Researcher: The target is a RidA family protein from Burkholderiales, or possibly one domain of it: MRSVTAAGQEIPGISGAAIVHGDLVLLSGHLPLAEDGSVPATLEGQLEQAFRNLDGTLREAGSAMDGIARMTLYIRGYQPEQLDTVRAVRDRWLKGHAPASALIGVEALFRPDVRVEIDAVAVLRQSSRD

The starting design is an 81-residue minibinder: GKIEITAKAFELDFDDYVLYDMELTIKNENGEEFIVLASAYVDKEDPSKATFTFEEKLSDSEIEAVKKFNAKKFNVPLRLN

Folding the sequences together gives this model.
Amino acid sequence: MRSVTAAGQEIPGISGAAIVHGDLVLLSGHLPLAEDGSVPATLEGQLEQAFRNLDGTLREAGSAMDGIARMTLYIRGYQPEQLDTVRAVRDRWLKGHAPASALIGVEALFRPDVRVEIDAVAVLRQSSRD
Amino acid sequence: GKIEITAKAFELDFDDYVLYDMELTIKNENGEEFIVLASAYVDKEDPSKATFTFEEKLSDSEIEAVKKFNAKKFNVPLRLN
Repeated sequence: MRSVTAAGQEIPGISGAAIVHGDLVLLSGHLPLAEDGSVPATLEGQLEQAFRNLDGTLREAGSAMDGIARMTLYIRGYQPEQLDTVRAVRDRWLKGHAPASALIGVEALFRPDVRVEIDAVAVLRQSSRD
Repeated sequence: GKIEITAKAFELDFDDYVLYDMELTIKNENGEEFIVLASAYVDKEDPSKATFTFEEKLSDSEIEAVKKFNAKKFNVPLRLN
């Protein structure tokens, strides 16, 4: 995977585009649901749980967080003051990986108590080629 | 007046930290009752490194009451950062 950003369009934690080779993993939107179907109340809690669920699906599919080529974060009632929180959680999970990205404010999500949804496109891990 | 706190909490357990995700009901010194969402990141190797975030602005006395509440209820050591 190769990342490209046009000069002067750099945004922290994201790339302008990702150029990929290999099989794609098209992920459903991931919600911050725990095993019992409940959700955390805070923005941080929902982001952390949603990323944990996404990481789980990526691993089951044969990919990983650094295999994400494209990611969209949907936040109900997004306010600009929340950007630092969003970046802090995202950056902790991506560990320097910078996918092509969008952050979108929405009026409603799957349930009234859901504040966050994450979808993504990833690539499968390459077979061992040393 | 005394500051009274009750909590509904959600624990998110990760490899290196625990996130305490809280819905706090606070009754302040003036008898006003309100709900604030709060989180505490607690480092598993050093729980004294807990970092609190509140989704609403609180007075200094309210913040201190919440920190004492967390230490007592969740066995999280009080630390001022």

Where does it sit?

Modeller: Its strands lie against a target loop around Pro40 and helical surface including Glu44, Glu48, Arg52 and Arg92. Every structure and outcome here is a computed prediction, untested by experiment.

Researcher: Each binder mutant builds on the incumbent, the best design so far. Is D13W+Y41D predicted to gain affinity?

Modeller: No, predicted affinity falls sharply, with no reliable pose. Binder Asp13 hydrogen-bonds through its backbone to target Arg52, and binder Tyr41 bonds to target Glu48 and Arg92. An aspartate beside the target's glutamates may be repelled, though the tryptophan could also contribute.

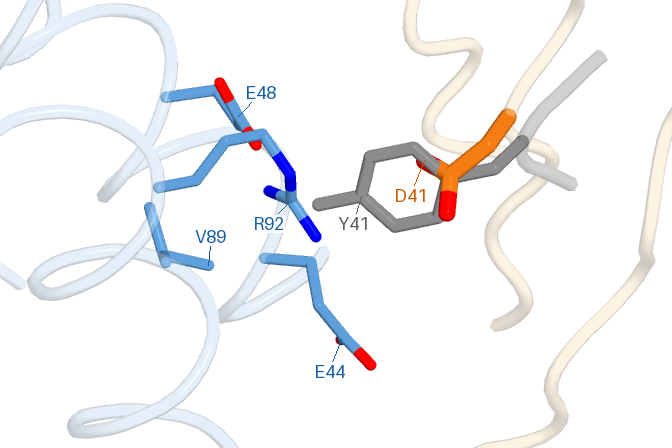
Y41D overlaid on the earlier pose near target Glu44, Glu48 and Arg92, with the old side chain gray, the new orange and target residues blue. These views use one predicted model apiece and draw its polar contacts as dashes; the discussion ignores those that don't recur across predictions.

Researcher: Would F10Y+E55D be a better binder than the incumbent?

Modeller: No, they are predicted to be on par. Tyr10 keeps most of Phe10's packing on the target loop. The shorter Asp55 loses Glu55's bond to target Leu43 and salt bridge to target Arg115, perhaps offset by binder Ser39 newly bonding to target Glu44. The incumbent stays.

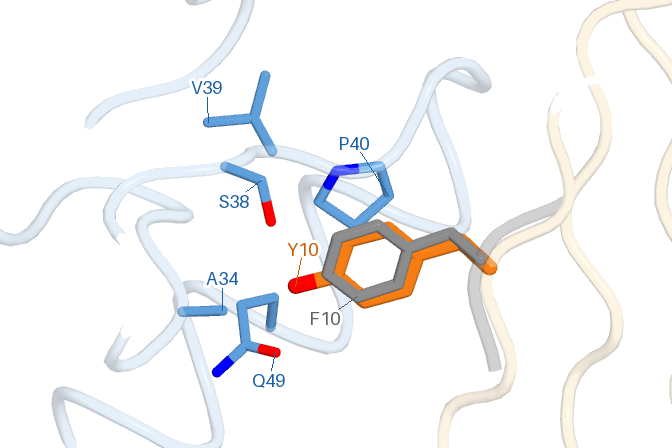
F10Y beside target Ala34, Ser38, Val39 and Pro40.

Researcher: Does L37M+Y41H outperform the incumbent?

Modeller: No, it underperforms badly in the model and finds no convincing placement. Leu37, on the binder's third strand, rests on target Ala41. Flexible methionine may fit there less well, or histidine may sit poorly among the target charges around Tyr41.

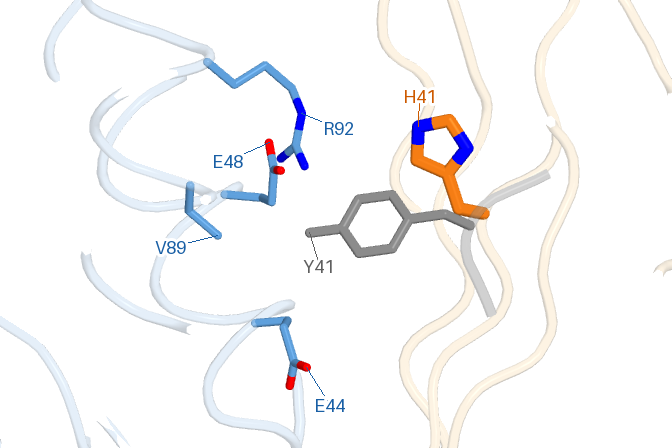
Y41H overlaid on the earlier pose near target Glu44, Glu48 and Arg92.

Researcher: Gain, loss or no change from F10L+Y17F?

Modeller: A large predicted loss, leaving the pose uncertain. Leucine replaces the ring lying on the target loop, while phenylalanine removes the hydroxyl that binder Tyr17 offers to target Glu48. That lost hydrogen bond is a plausible cause, but is not isolated.

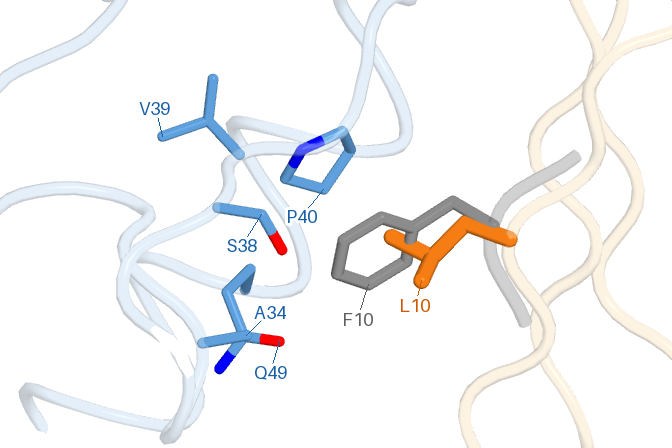
F10L overlaid on the earlier pose near target Ala34, Val39 and Pro40.

Researcher: Is F14Y+L37Y an affinity-raising pair?

Modeller: No, computed affinity drops steeply, without a dependable pose. Phe14, in a binder loop, nestles against target Glu48, Arg52 and Trp93. An added hydroxyl may not fit there, or Tyr37 may crowd target Ala41.

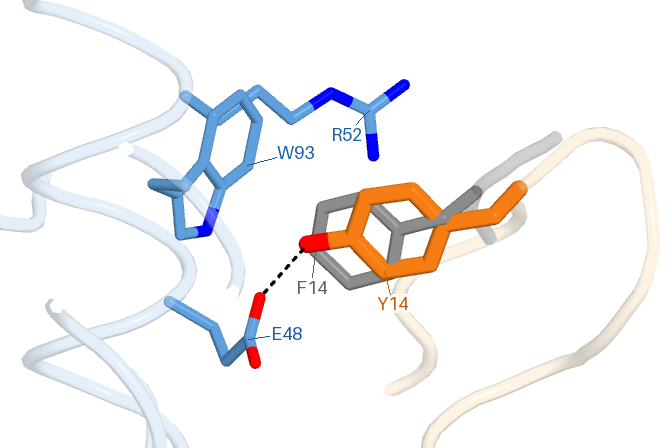
F14Y beside target Glu48, Arg52 and Trp93.

Researcher: Is D60E+N70F the better binder?

Modeller: Yes, it is predicted to be better, and becomes the incumbent. Both positions lie in the binder's helix, with no steady target contact before or after. Binder Thr53 gains a hydrogen bond to target Glu44, so the effect may be indirect.

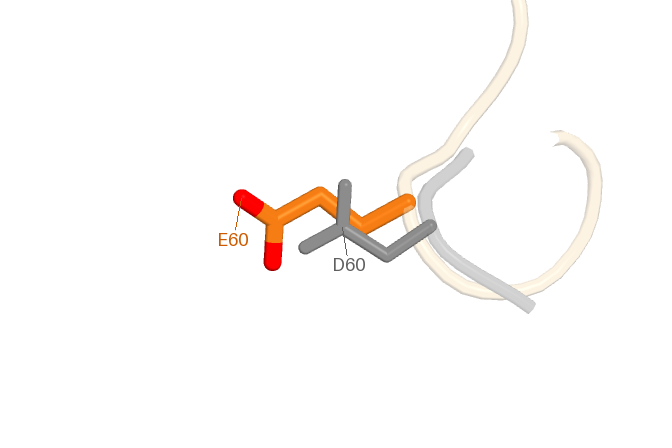
D60E, with no target residue near enough to draw.

Researcher: Does D13G+L37I beat that design?

Modeller: No, its predicted binding is far weaker. Gly13 keeps the backbone bond to target Arg52, and Ile37 touches target Thr42 as well as Ala41. Elsewhere, binder Leu12 leaves target Gln49, and binder Thr53 stops packing against target Glu44. These shifts hardly explain so large a drop; glycine may loosen the first strand.

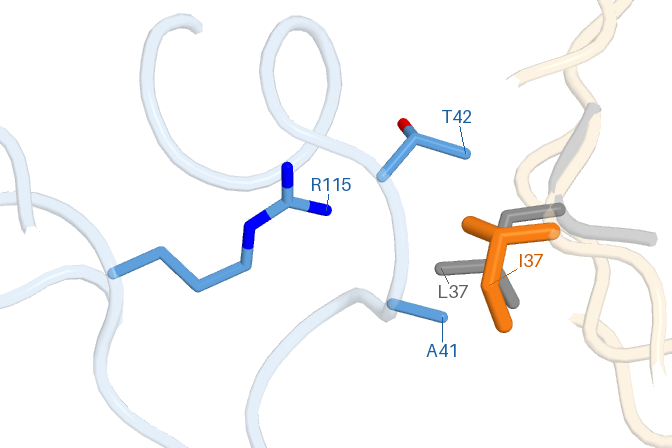
L37I beside target Ala41, Thr42 and Arg115.

Researcher: Gain, loss or no change from V36A+Y41V?

Modeller: A predicted gain, and both mutations carry forward. Position 36 has no steady target contact either way. Val41 gives up the tyrosine's hydrogen bonds and only grazes target Glu44 and Arg92, so those bonds appear dispensable. Binder Leu12 and Leu19 now reach target Gly45, suggesting the sheet settles differently, though neither mutation can be credited alone.

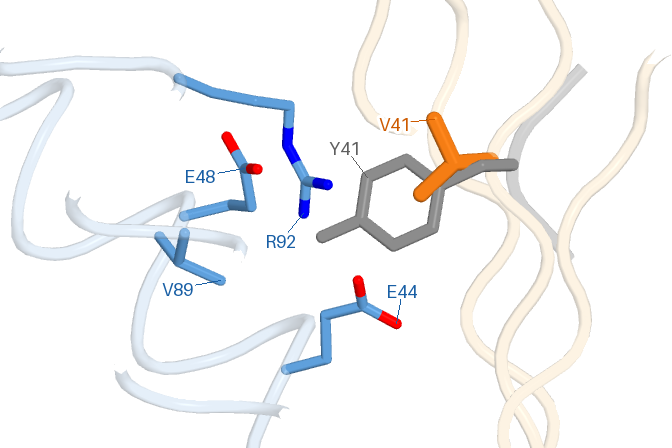
Y41V beside target Glu44, Glu48, Val89 and Arg92.

Researcher: Does F10R+D21L raise affinity?

Modeller: No, predicted affinity plunges and no clear pose emerges. Asp21, on the binder's second strand, hydrogen-bonds to target Thr42 and to the backbone of target Ala41 and Thr42. Leucine's side chain cannot do that, and Arg10 brings charge to a largely nonpolar patch.

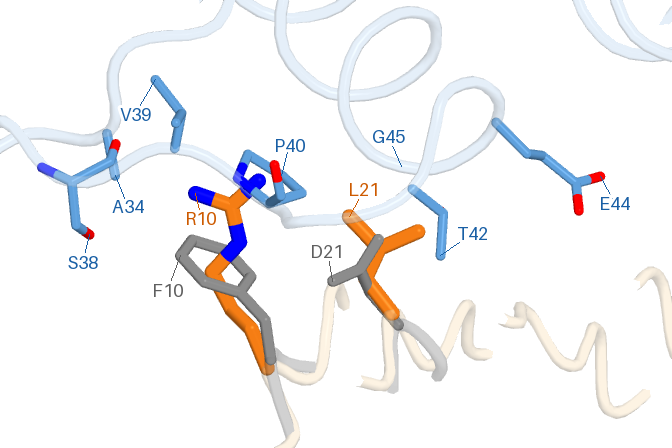
D21L and F10R overlaid on the earlier pose near target Val39, Pro40 and Thr42.

Researcher: Would A38H+S39K bind better than the incumbent?

Modeller: No, it is modelled as a much poorer binder, with no trustworthy pose. Binder Ala38 just brushes target Thr42, and binder Ser39 hydrogen-bonds to target Glu44. Lysine would complement that charge, but either larger side chain may lack room.

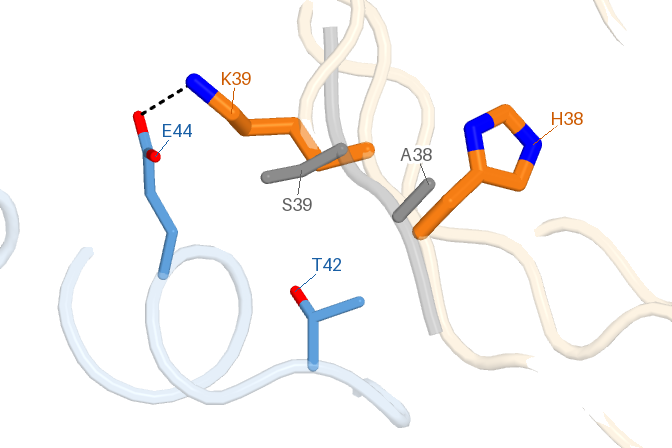
S39K and A38H beside target Thr42 and Glu44.

Researcher: Does L19D+D21E outperform the incumbent?

Modeller: No, it falls far behind in the predictions and lacks a reliable placement. Binder Leu19 covers target Glu44, Gly45 and Glu48, where aspartate would probably be repelled. Glu21 keeps its charge but may overshoot the loop backbone.

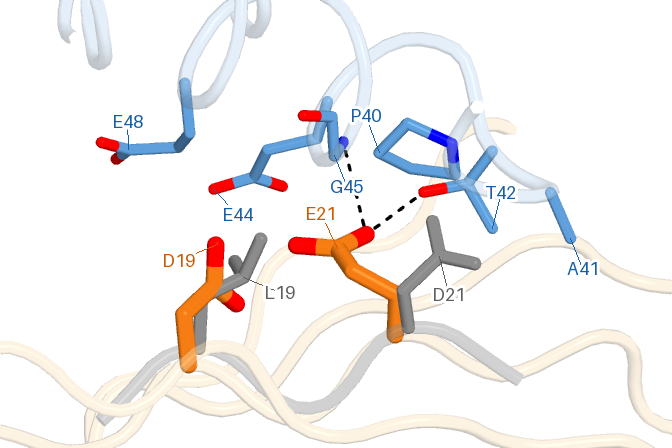
D21E and L19D overlaid near target Ala41, Thr42, Glu44 and Glu48.

Researcher: What about L12A+S39K: gain, loss or no change?

Modeller: A heavy predicted loss, with the pose unresolved. Alanine probably cannot span target Gly45, Glu48 and Gln49 as binder Leu12 does. Lys39 recurs here, which casts suspicion on it without isolating it.

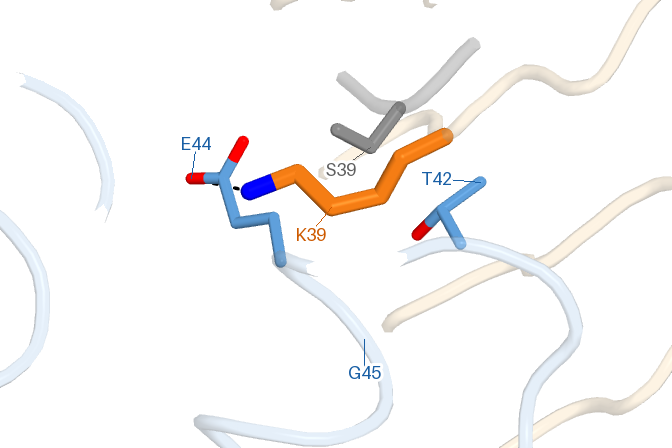
S39K beside target Thr42, Glu44 and Gly45.

Researcher: Is L12Y+L19F a gain in affinity?

Modeller: No, predicted affinity declines. Phe19 keeps the leucine's partners, but Tyr12 trades close packing for glancing contact with target Pro40, Gln49 and Arg52. Binder Phe14 also slips off target Glu48 and Arg52, suggesting the added rings disturb the fit.

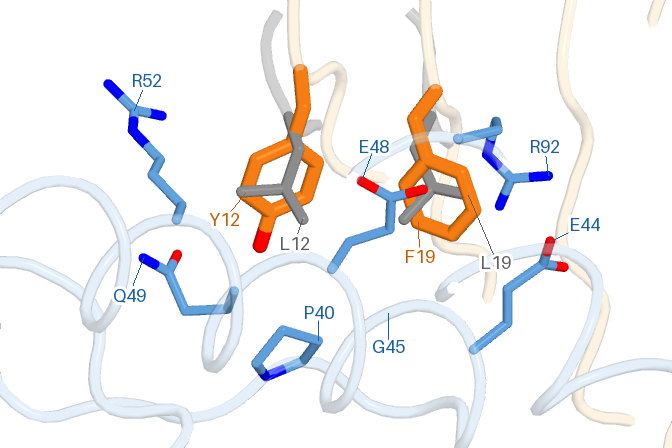
L19F and L12Y near target Glu44, Gly45, Glu48, Gln49 and Arg52.

Researcher: Is F10K+L19V a better binder?

Modeller: No, it is expected to be far poorer, and its placement is uncertain. Valine may be too short to match Leu19's reach to the target helix, while lysine replaces Phe10's ring with a charge near target Val39 and Pro40.

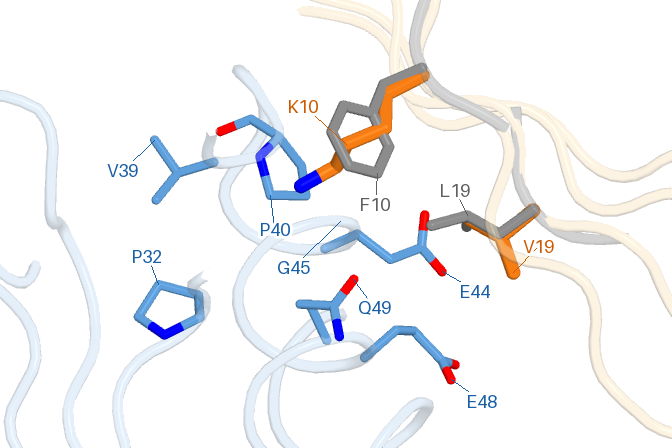
F10K and L19V overlaid on the earlier pose near target Val39, Pro40, Gly45 and Glu48.

Researcher: Does L12D+F14L outdo the incumbent?

Modeller: No, it trails far behind in predicted binding. Asp12 forms a salt bridge with target Arg52, but sits near the like-charged target Glu48 and loses the leucine's packing. Leu14 retains target Glu48 and Trp93 but not Arg52. Binder Phe10 and Leu19 also lose contacts, so the salt bridge seems poor compensation.

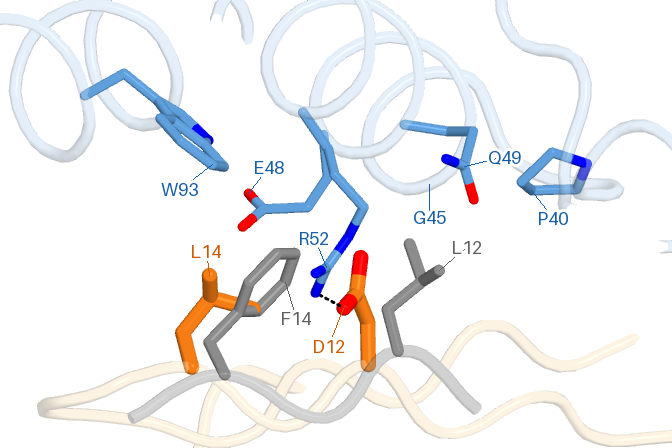
L12D and F14L near target Glu48, Gln49, Arg52 and Trp93.

Researcher: Gain, loss or no change from L12N+D21W?

Modeller: A large computed loss, without a credible pose. Asparagine makes Leu12's nonpolar contact polar, and bulky tryptophan is unlikely to reproduce Asp21's hydrogen bonds to the target loop.

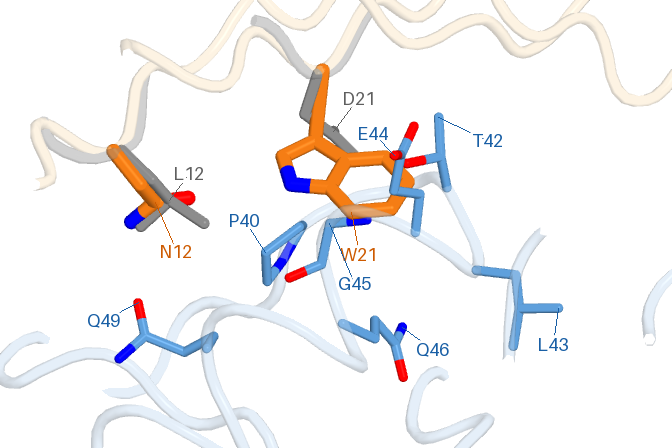
D21W and L12N overlaid on the earlier pose near target Pro40, Thr42, Gly45 and Gln49.

Researcher: Does F10S+E60D improve affinity?

Modeller: No, predicted affinity is about unchanged, and the incumbent stays. Ser10 abandons the packing on target Ala34, Val39 and Pro40, while position 60 remains out of contact. Phe10 therefore looks dispensable, which points toward the partner mutations in earlier losses involving it. Restoring Asp60 also hints that N70F mattered more in their joint gain.

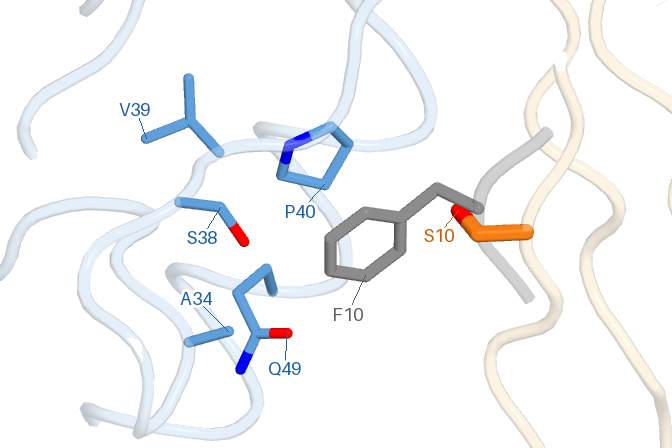
F10S beside target Ala34, Val39 and Pro40.

Researcher: Would F10S+D21Y be better than the incumbent?

Modeller: No, it is predicted to be much poorer, with no dependable pose. Since Ser10 is tolerated alongside E60D, D21Y is the likely cause, presumably by putting a large ring where aspartate bonds to target Ala41 and Thr42.

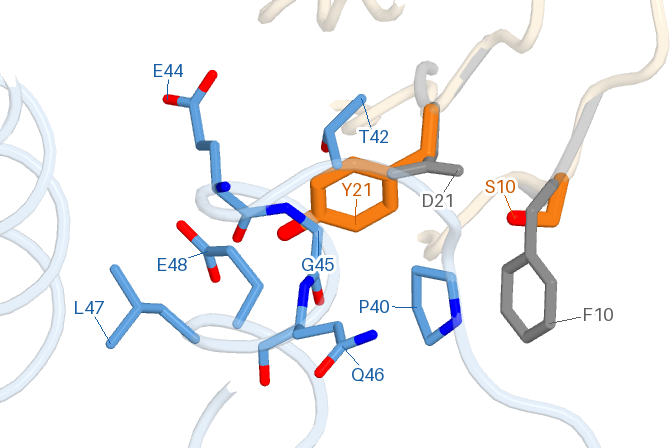
D21Y and F10S overlaid on the earlier pose near target Pro40, Thr42 and Gly45.

Researcher: Does F14E+D21H outperform the incumbent?

Modeller: No, it underperforms severely in the model, its pose unresolved. Glu14 swaps the ring against target Trp93 for a negative charge near target Glu48, and histidine probably cannot copy Asp21's hydrogen-bond geometry.

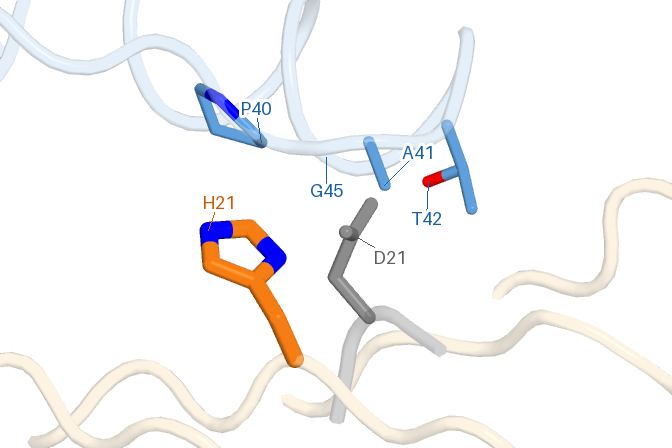
D21H beside target Pro40, Ala41, Thr42 and Gly45.

Researcher: Which design is best overall?

Modeller: V36A+Y41V+D60E+N70F, with a confidently modelled interface and far better predicted binding than the start: GKIEITAKAFELDFDDYVLYDMELTIKNENGEEFIALASAVVDKEDPSKATFTFEEKLSESEIEAVKKFFAKKFNVPLRLN

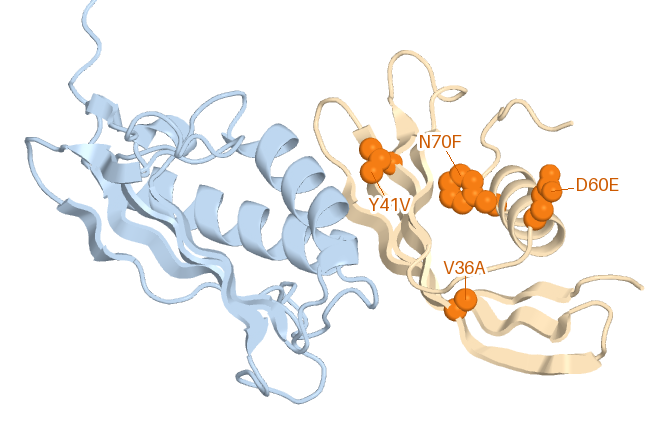
The final complex, target pale blue and binder pale orange, with side chains changed from the start as orange spheres.

Researcher: What does this target want from a binder?

Modeller: The predictions favor Asp21 on the binder, bonding to target Ala41 and Thr42; every mutant replacing it fares far worse. They favor leucines at binder positions 12 and 19 over the helix around target Gly45, Phe14 against target Trp93, and Tyr17 bonding to target Glu48. On the third strand, they favor Leu37, a small polar Ser39 facing target Glu44, and Val41 accompanied by Ala36. Binder Phe10 and Glu55 seem more negotiable, and helix changes away from the interface can help.

They disfavor bulk at binder positions 21 and 39, glycine at 13, and new negative charges near target Glu44 and Glu48. Because all the mutations come in pairs, each single-position preference remains an inference.